A cysteine sits in a loop on one side of this binding site, which also takes in a helical stretch rich in acidic and aromatic residues. The target is a Knr4/Smi1-like domain-containing protein from Streptomycetaceae, and the binder is a helical minibinder of 64 residues.

Target sequence: MRERVEAAGAGPCGSEVFGAAGHGWIVEDPLTRDELAELEAQVGVRLPEEYRSFLRHVGAGGAGPAYGLFPVRRVGGRWRWEGDGADLADLSRLAEPFPERGPDAELIDDLLARRPEEEDFDDIEDFDDAFEAWDERWADVMFVPERTAGALVISHLGCAQREWLIVTGAHRGTIWSDCRVDDMDLAPLLDGDGRPVTFARWYTDWLEKAERTALATP

Starting binder: MSDEEEVKKKLQRYYRRAHKDPRLAVKLYLELKQKFPEYEELIDAFIREVEEFFGPIDKEEVGV

Backbone model:
């Protein structure tokens, strides 16, 4: 896999792959066995098997879906994921079960009914103030720490849309789309047959598409 | 709150507007750039990301 990624990046149209300017086609070195063990001891949970295999044999992060796969790095003696939105995950909760349910649908509907619209204001500052107050209430409901227990952010798609790897519970090993910026709760990424997308499939589906773009003749 | 913190906070909310109407997000970006010209790099990064995600937007058509 690492060789395929490098070959795609060297292709004549590698710069045309979405997000490639972000990761630069760099794949960081794989973790050693001891490094992975240290990381898992720090976070208190075994990572999903397909992701563990990627970390051990392909790389710690870099080139990948969207703006790339968030690298996991040792910084100041501690392991952390680095990327736009990586800090949305509370790593002290990574061993806790990922919730089966999100916020109540009636509560979401009530919040959305109260969202300020710019056309209702004469002054953009009045709109900004009203929207800020609404957004704080939205965050208090949709971004509670418990909602994303047992999950970590692994990629950023742009405009605050992110993807999560589920580490615990019934959805372990699957990729979830985070469109809370667009008035939705987290939801599993599904294939064309309605089946949950796992880490390995998520990465290889990206790579196959990226290869078609990057290796195309100009 | 500092001007920088105000700009960052507004841009976070503008990502939400971009998902509903990218042309409105461009309008809001241009108004913010006029108000806080010293934060141009931060504000321009926002619009690059919006246009990369949603496609180019004709800024003259959005009325600024």
């Amino acid at each position: 896999m690492r060789e395929r990624v490098e070959a795609a990046g060297a292709g004549p149209c590698g710069s045309e792959v979405f997000g490639a300017a972000g990761h630069g086609w760099i794949v960081e070195d794989p973790l050693t066995r001891d490094e992975l063990a240290e990381l898992e001891a720090q976070v208190g949970v075994r990572l999903p098997e397909e992701y563990r295999s990627f970390l051990r044999h392909v790389g710690a992060g870099g080139a990948g879906p969207a703006y790339g796969l968030f690298p996991v790095r040792r910084v100041g003696g501690r392991w952390r994921w680095e990327g736009d939105g990586a800090d949305l995950a509370d790593l002290s909760r990574l061993a806790e079960p990922f919730p089966e349910r999100g916020p109540d649908a009636e509560l979401i509907d009530d919040l959305l009914a109260r969202r300020p619209e710019e056309e209702d204001f004469d002054d953009i500052e009045d709109f900004d103030d009203a929207f800020e107050a609404w957004d704080e209430r939205w965050a208090d409901v949709m971004f509670v720490p418990e909602r994303t227990a047992g999950a970590l952010v692994i990629s950023h798609l742009g405009c605050a849309q992110r993807e999560w790897l589920i580490v615990t519970g019934a959805h372990r090993g699957t990729i979830w789309s985070d469109c809370r910026v667009d008035d939705m709760d987290l939801a599993p990424l599904l294939d064309g047959d309605g089946r949950p997308v796992t880490f390995a499939r998520w990465y290889t589906d990206w790579l196959e598409k990226a290869e078609r773009t990057a290796l195309a003749t100009p | 709150m500092s001007d920088e913190e105000e700009v960052k906070k507004k841009l976070q909310r503008y990502y939400r507007r971009a998902h509903k109407d990218p042309r409105l997000a461009v309008k809001l970006y241009l108004e913010l750039k006029q108000k806080f010209p010293e934060y141009e790099e931060l504000i321009d990064a926002f619009i690059r990301e919006v246009e990369e995600f949603f496609g180019p937007i004709d800024k003259e058509e959005v009325g600024v």

All structures here are computer models, and every effect on binding is predicted from them rather than measured.

At the start, binder helix 1 lays lysines and arginines against the target's D128, E132, D135, D182 and D183. Helix 2 meets the target's E118 and I124, and helix 3 rests on the loop holding the cysteine, C159. Each step makes one swap in the working design, meaning the best binder so far.

Problem: Is Y29→A predicted to leave the binder holding the target better or worse than the starting design?

Solution: Better, and the swap is kept. Neither tyrosine nor alanine at this helix 2 position has a lasting contact with the target. Elsewhere, binder R13 and Y14 settle against target D135 and D128, while binder V50 leaves target C159 and binder D21 nears the like-charged target E118. Removing the ring may let the helices sit differently, but no direct contact explains the gain.

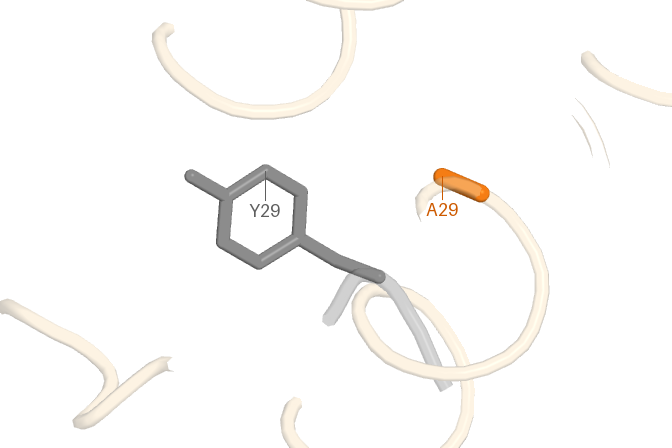
Y29→A, with the old side chain gray and the new one orange; target residues, blue in close-ups, are too distant to appear here. These views use one predicted model apiece and draw its polar contacts as dashes; the text counts only contacts that most of the models share.

Problem: Imagine a binder that differs from the working design only by F53→R. How does its predicted affinity compare?

Solution: It is roughly unchanged, so F53 stays. On helix 3, the phenylalanine lies against target G158 and C159. Arginine still touches C159 and hydrogen-bonds to target Q161 and the backbone of L157 and G158, while binder K35 loses its salt bridge to target E125. The new bonds may only repay what is given up.

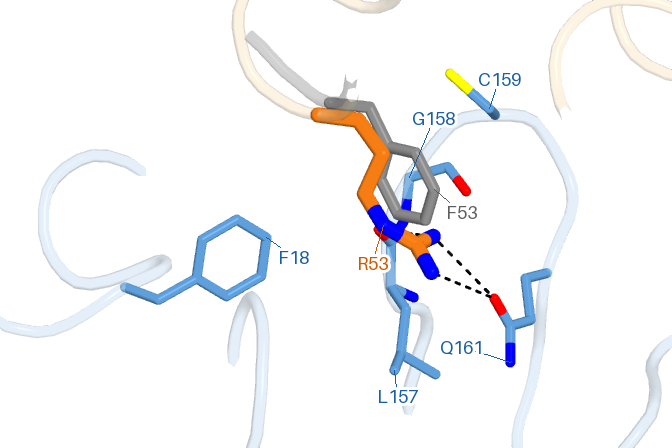
F53→R beside target F18, L157, G158, C159 and Q161.

Problem: With K35→R, is the binder expected to become less sticky toward the target?

Solution: No, it is modelled as equally sticky, and K35 remains. The lysine on helix 2 forms a salt bridge with target E125, which arginine only grazes. Binder R17 also slips off target F127. This suggests that the E125 pairing adds little, as is common for salt bridges exposed to water.

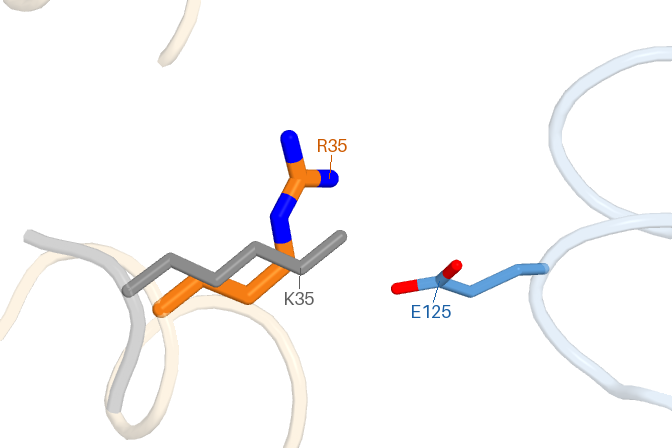
K35→R beside target E125.

Problem: Does R16→W give better predicted affinity than the working design has?

Solution: No, poorer, and the swap is dropped. From helix 1, R16 lies against target F131, D135, W138 and V181 and forms a salt bridge with D135. Tryptophan touches all of these, reaches target F143 and R180, and hydrogen-bonds to D135, but it has no charge to offer. Binder R17 also comes away from target F127 and F131, and binder H19 stops leaning on target C159. This acidic, aromatic pocket seems to suit a slender cation better than a broad ring.

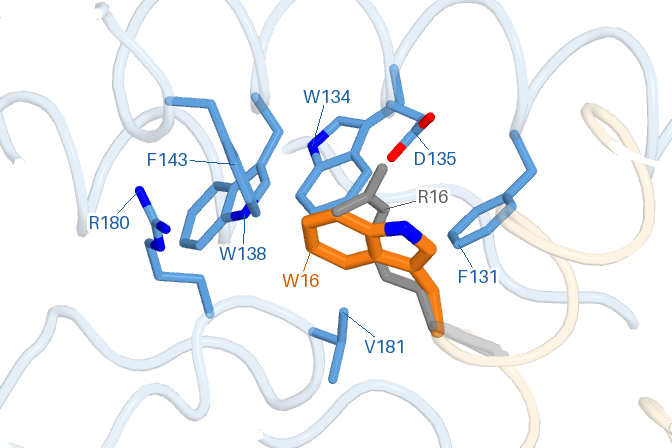
R16→W among target F131, W134, D135, W138, F143, R180 and V181.

Problem: How does the E49→R variant bind in the model, compared with the working design?

Solution: About as well, so E49 stays. This helix 3 glutamate touches target C159 and hydrogen-bonds to its backbone, but lies near the negative target D84. Arginine removes that like-charge pairing yet hardly reaches C159, and among other shifts binder E52 loses its hydrogen bond to target Y67. Relief and loss plausibly cancel.

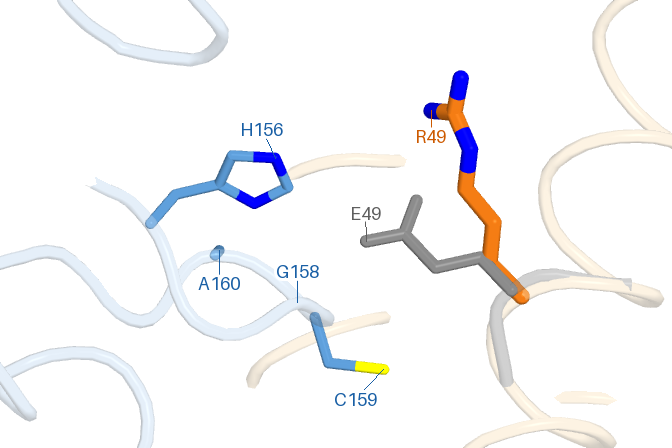
E49→R near target H156, G158, C159 and A160.

Problem: Would adopting E31→I improve predicted binding?

Solution: Yes, it is an improvement, and I31 joins A29 in the working design. Glutamate at this helix 2 position only brushes target I124, whereas isoleucine nestles against it. Pairing two nonpolar side chains shields both from water, which probably explains the gain. It comes even though binder R13 loses its salt bridge to target E132 and binder R17 leaves target F127.

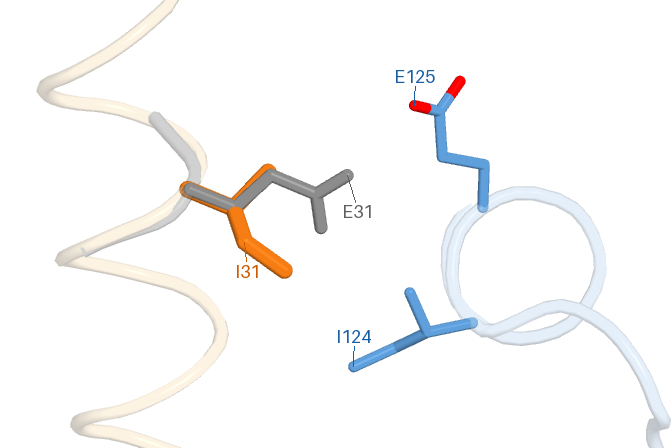
E31→I beside target I124 and E125.

Problem: Does F53→Y leave modelled binding better or worse than in the working design?

Solution: Neither; it looks about equal, and F53 is retained. Both rings rest on target G158 and C159, and the tyrosine hydroxyl adds a hydrogen bond to target Q161. As with arginine here, extra polar bonding brings no clear benefit, perhaps because it replaces bonds to water.

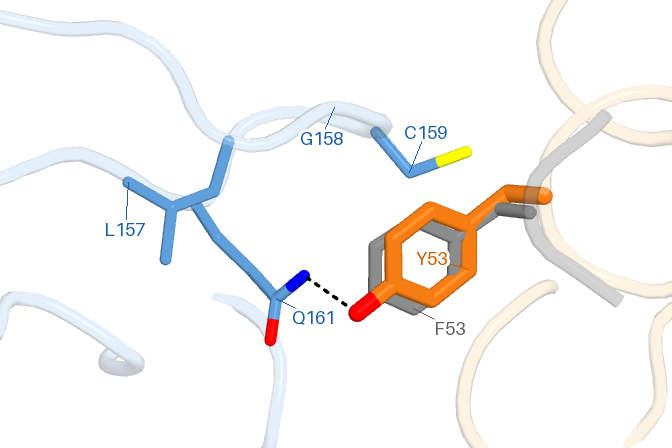
F53→Y with target L157, G158, C159 and Q161.

Problem: Suppose the only change to the working design is K27→S. How does the computed affinity compare?

Solution: It is comparable, and K27 stays. The long lysine on helix 2 leans on target I124, which serine scarcely reaches. Binder L24 picks up a contact with I124 and may make up the difference, although binder H19 and E52 lose packing against target C159 and Y67.

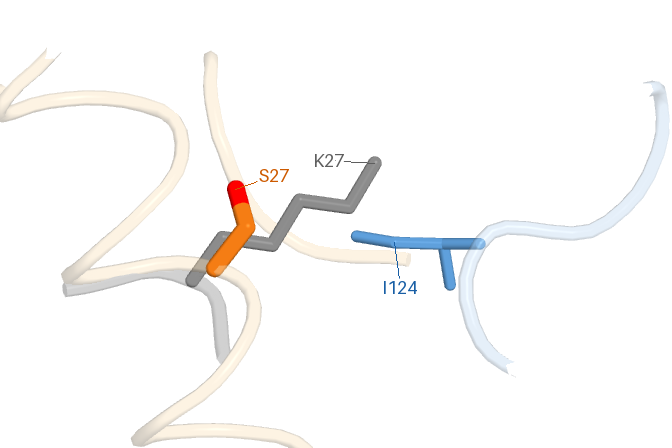
K27→S beside target I124.

Problem: Does E52→N make the binder less sticky in the model?

Solution: No, it is about as sticky, and the working design stands. From helix 3, E52 lies against target Y67 and hydrogen-bonds to it. The shorter asparagine makes only glancing contact, so a close hold on Y67 appears dispensable.

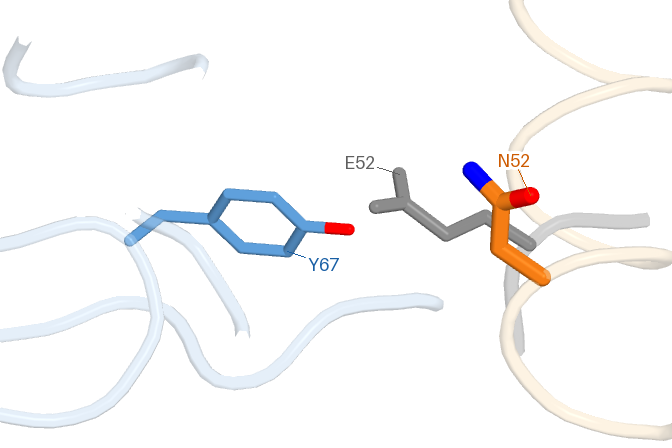
E52→N beside target Y67.

Problem: Does E52→M give better expected affinity than the working design has?

Solution: No, poorer, so E52 remains. Methionine gives up the glutamate's contacts with target Y67 and finds no stable partner. That alone is an unlikely cause, since asparagine loses nearly as much without penalty. Helix 1 also shifts: binder H19 loses its hydrogen bond to the target C159 backbone, and binder R13 and R17 lose contacts with target F131 and E117. These losses may outweigh the new contacts made by binder K10, Y15 and R16.

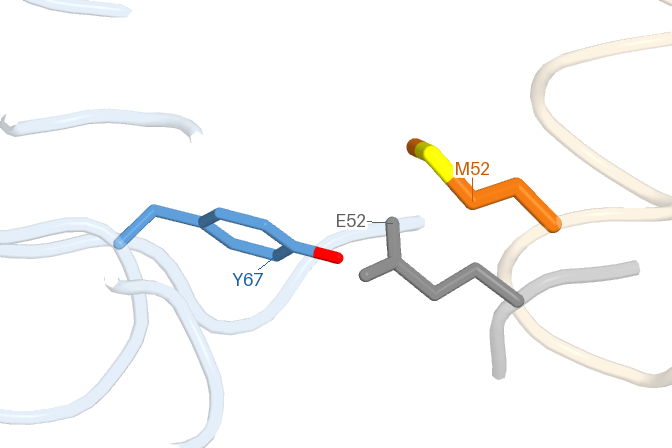
E52→M with target Y67.

Problem: How is the K9→R variant predicted to bind, relative to the working design?

Solution: Much the same, and K9 stays. The lysine on helix 1 pairs with target E136, while arginine makes no persistent contact. Binder R13 regains its salt bridge to target E132 and binder R17 returns to target F127, which may compensate.

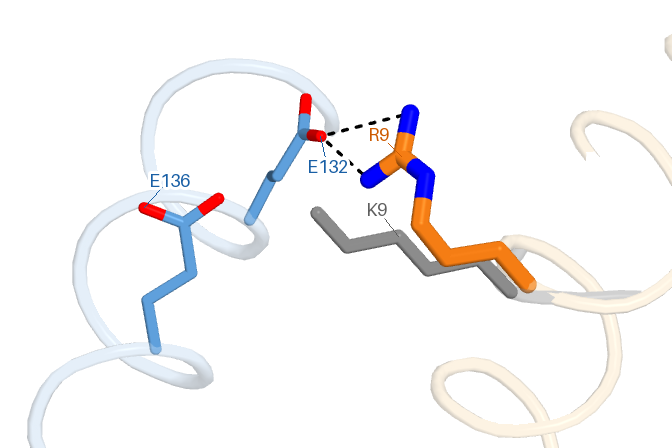
K9→R near target E132 and E136.

Problem: Would moving to the Q12→R variant improve computed binding?

Solution: No, it is a sideways move, and Q12 stays. This helix 1 glutamine just skims target A160, and arginine settles on nothing. A positive charge without a partner seems to offer little, even near an acidic site.

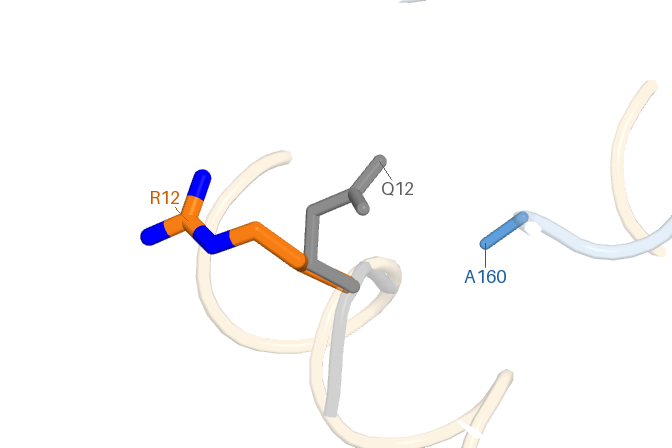
Q12→R near target A160.

Problem: Is binding predicted to be better or worse with Y15→H?

Solution: Neither, so the working design keeps Y15. Tyrosine and histidine at this helix 1 position both sit against target C159 and A160. The smaller ring apparently covers enough of the loop to do the same job.

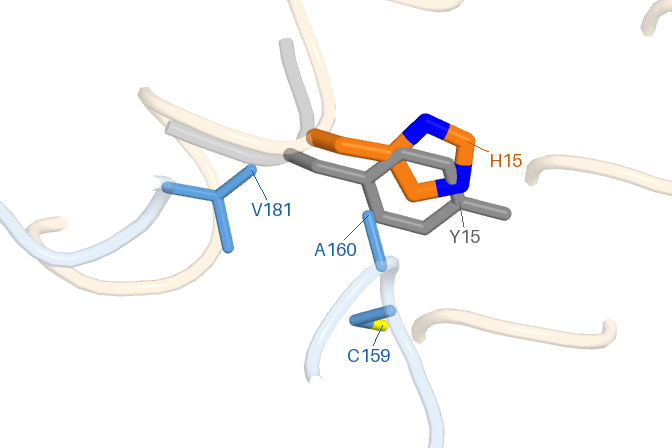
Y15→H with target C159, A160 and V181.

Problem: Picture the working design with R17→I as its only change. How does its predicted affinity compare?

Solution: It is higher, and I17 is carried forward. On helix 1, arginine touches target F131 and forms a salt bridge with target E117, but lies close to the positive target R115. Isoleucine drops both charge interactions and fits against target F127 and F131. A nonpolar side chain probably suits those rings better. The neighbours adjust too: binder R13 pairs with target E132, and binder R16 gains contact with F131 and moves near R115, while binder K20 moves away from it.

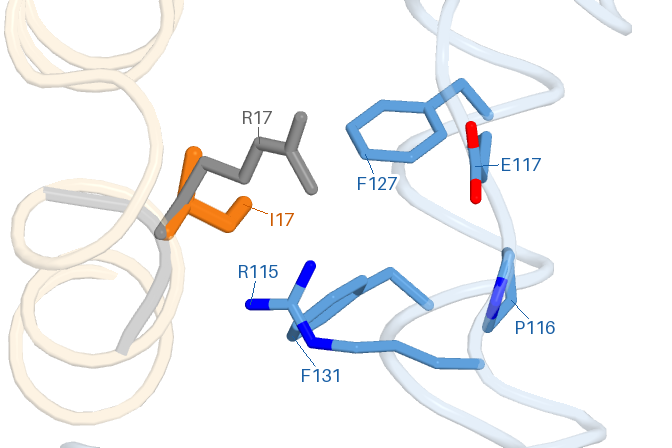
R17→I among target R115, P116, E117, F127 and F131.

Problem: With E52→Y, does the modelled binder lose any stickiness toward the target?

Solution: No, it holds about equally well, and E52 stays. Tyrosine trades the hydrogen bond to target Y67 for one to the backbone of target G19, and lies against target F18 as well as Y67. Binder F53 also reaches F18. The wider contact brings no clear predicted gain, and the contacts alone do not show why.

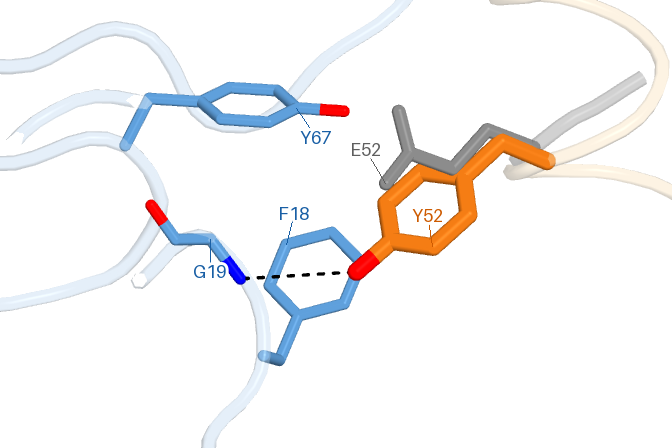
E52→Y with target F18, G19 and Y67.

Problem: Does L24→V raise predicted affinity above that of the working design?

Solution: No, it is about equal, and L24 is retained. Either side chain on helix 2 touches target E118 and F127. With valine, binder L28 gains contact with F127 while binder I31 loses target I124, so the nonpolar packing seems merely redistributed.

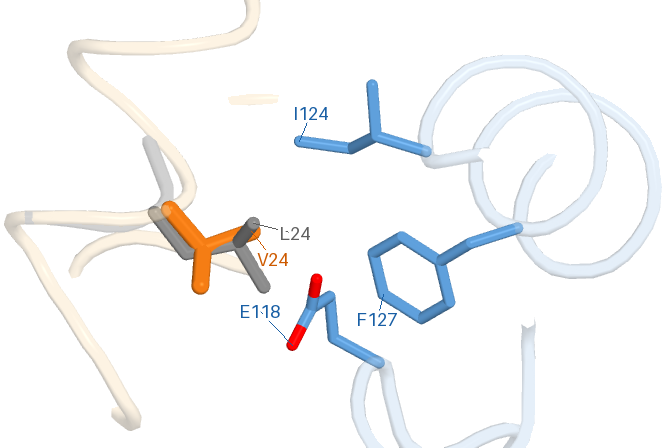
L24→V beside target E118, I124 and F127.

Problem: How does the H19→R variant bind, compared with the working design?

Solution: It is predicted to bind more weakly, so H19 stays. The histidine on helix 1 fits among target C159, Q161, V181 and D182 and hydrogen-bonds to the C159 backbone. Arginine keeps V181 and D182, adding a salt bridge to the latter, but lets go of C159 and Q161. Binder F54 loses C159 as well. The new charge pair apparently cannot replace a compact ring that links two target loops.

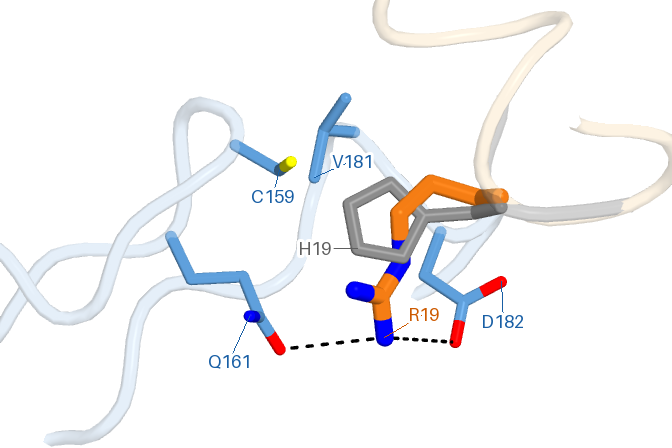
H19→R among target C159, Q161, V181 and D182.

The best design overall is Y29→A/E31→I/R17→I, and its predicted binding is far better than that of the starting binder, with a confidently modelled interface.

Final binder: MSDEEEVKKKLQRYYRIAHKDPRLAVKLALILKQKFPEYEELIDAFIREVEEFFGPIDKEEVGV

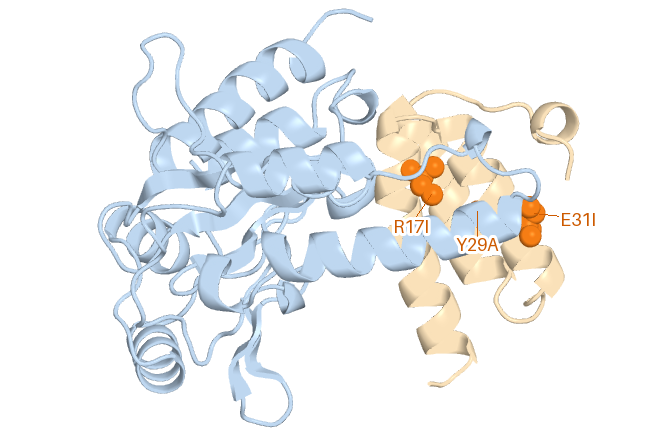
The whole final complex, with the target pale blue, the binder pale orange and the side chains that differ from the start as orange spheres.

The predictions favor a binder that meets this target's acids with positive charge and its nonpolar patches with nonpolar side chains. Helix 1 carries much of the interface. It does better with arginine than tryptophan at 16, where it reaches target D135 and D183 amid aromatic rings, and with histidine than arginine at 19, against target C159. Binder K10, R13 and K20 add salt bridges, though no swap tests them.

Isoleucine is favored at binder position 17, against target F127 and F131, and at position 31, against target I124. Alanine is favored over tyrosine at binder position 29, apparently for indirect reasons. Binder Y15, E49, F53 and F54 surround the target's cysteine loop, and the swaps tried at binder positions 9, 12, 15, 24, 27, 35, 49 and 53 change little.

The predictions argue against tryptophan at binder position 16, arginine at 19 and methionine at 52, where glutamate, asparagine and tyrosine serve about equally. They give little reward for simply adding hydrogen bonds or charges, and favor keeping binder R16 and H19 seated while covering the target's I124, F127 and F131.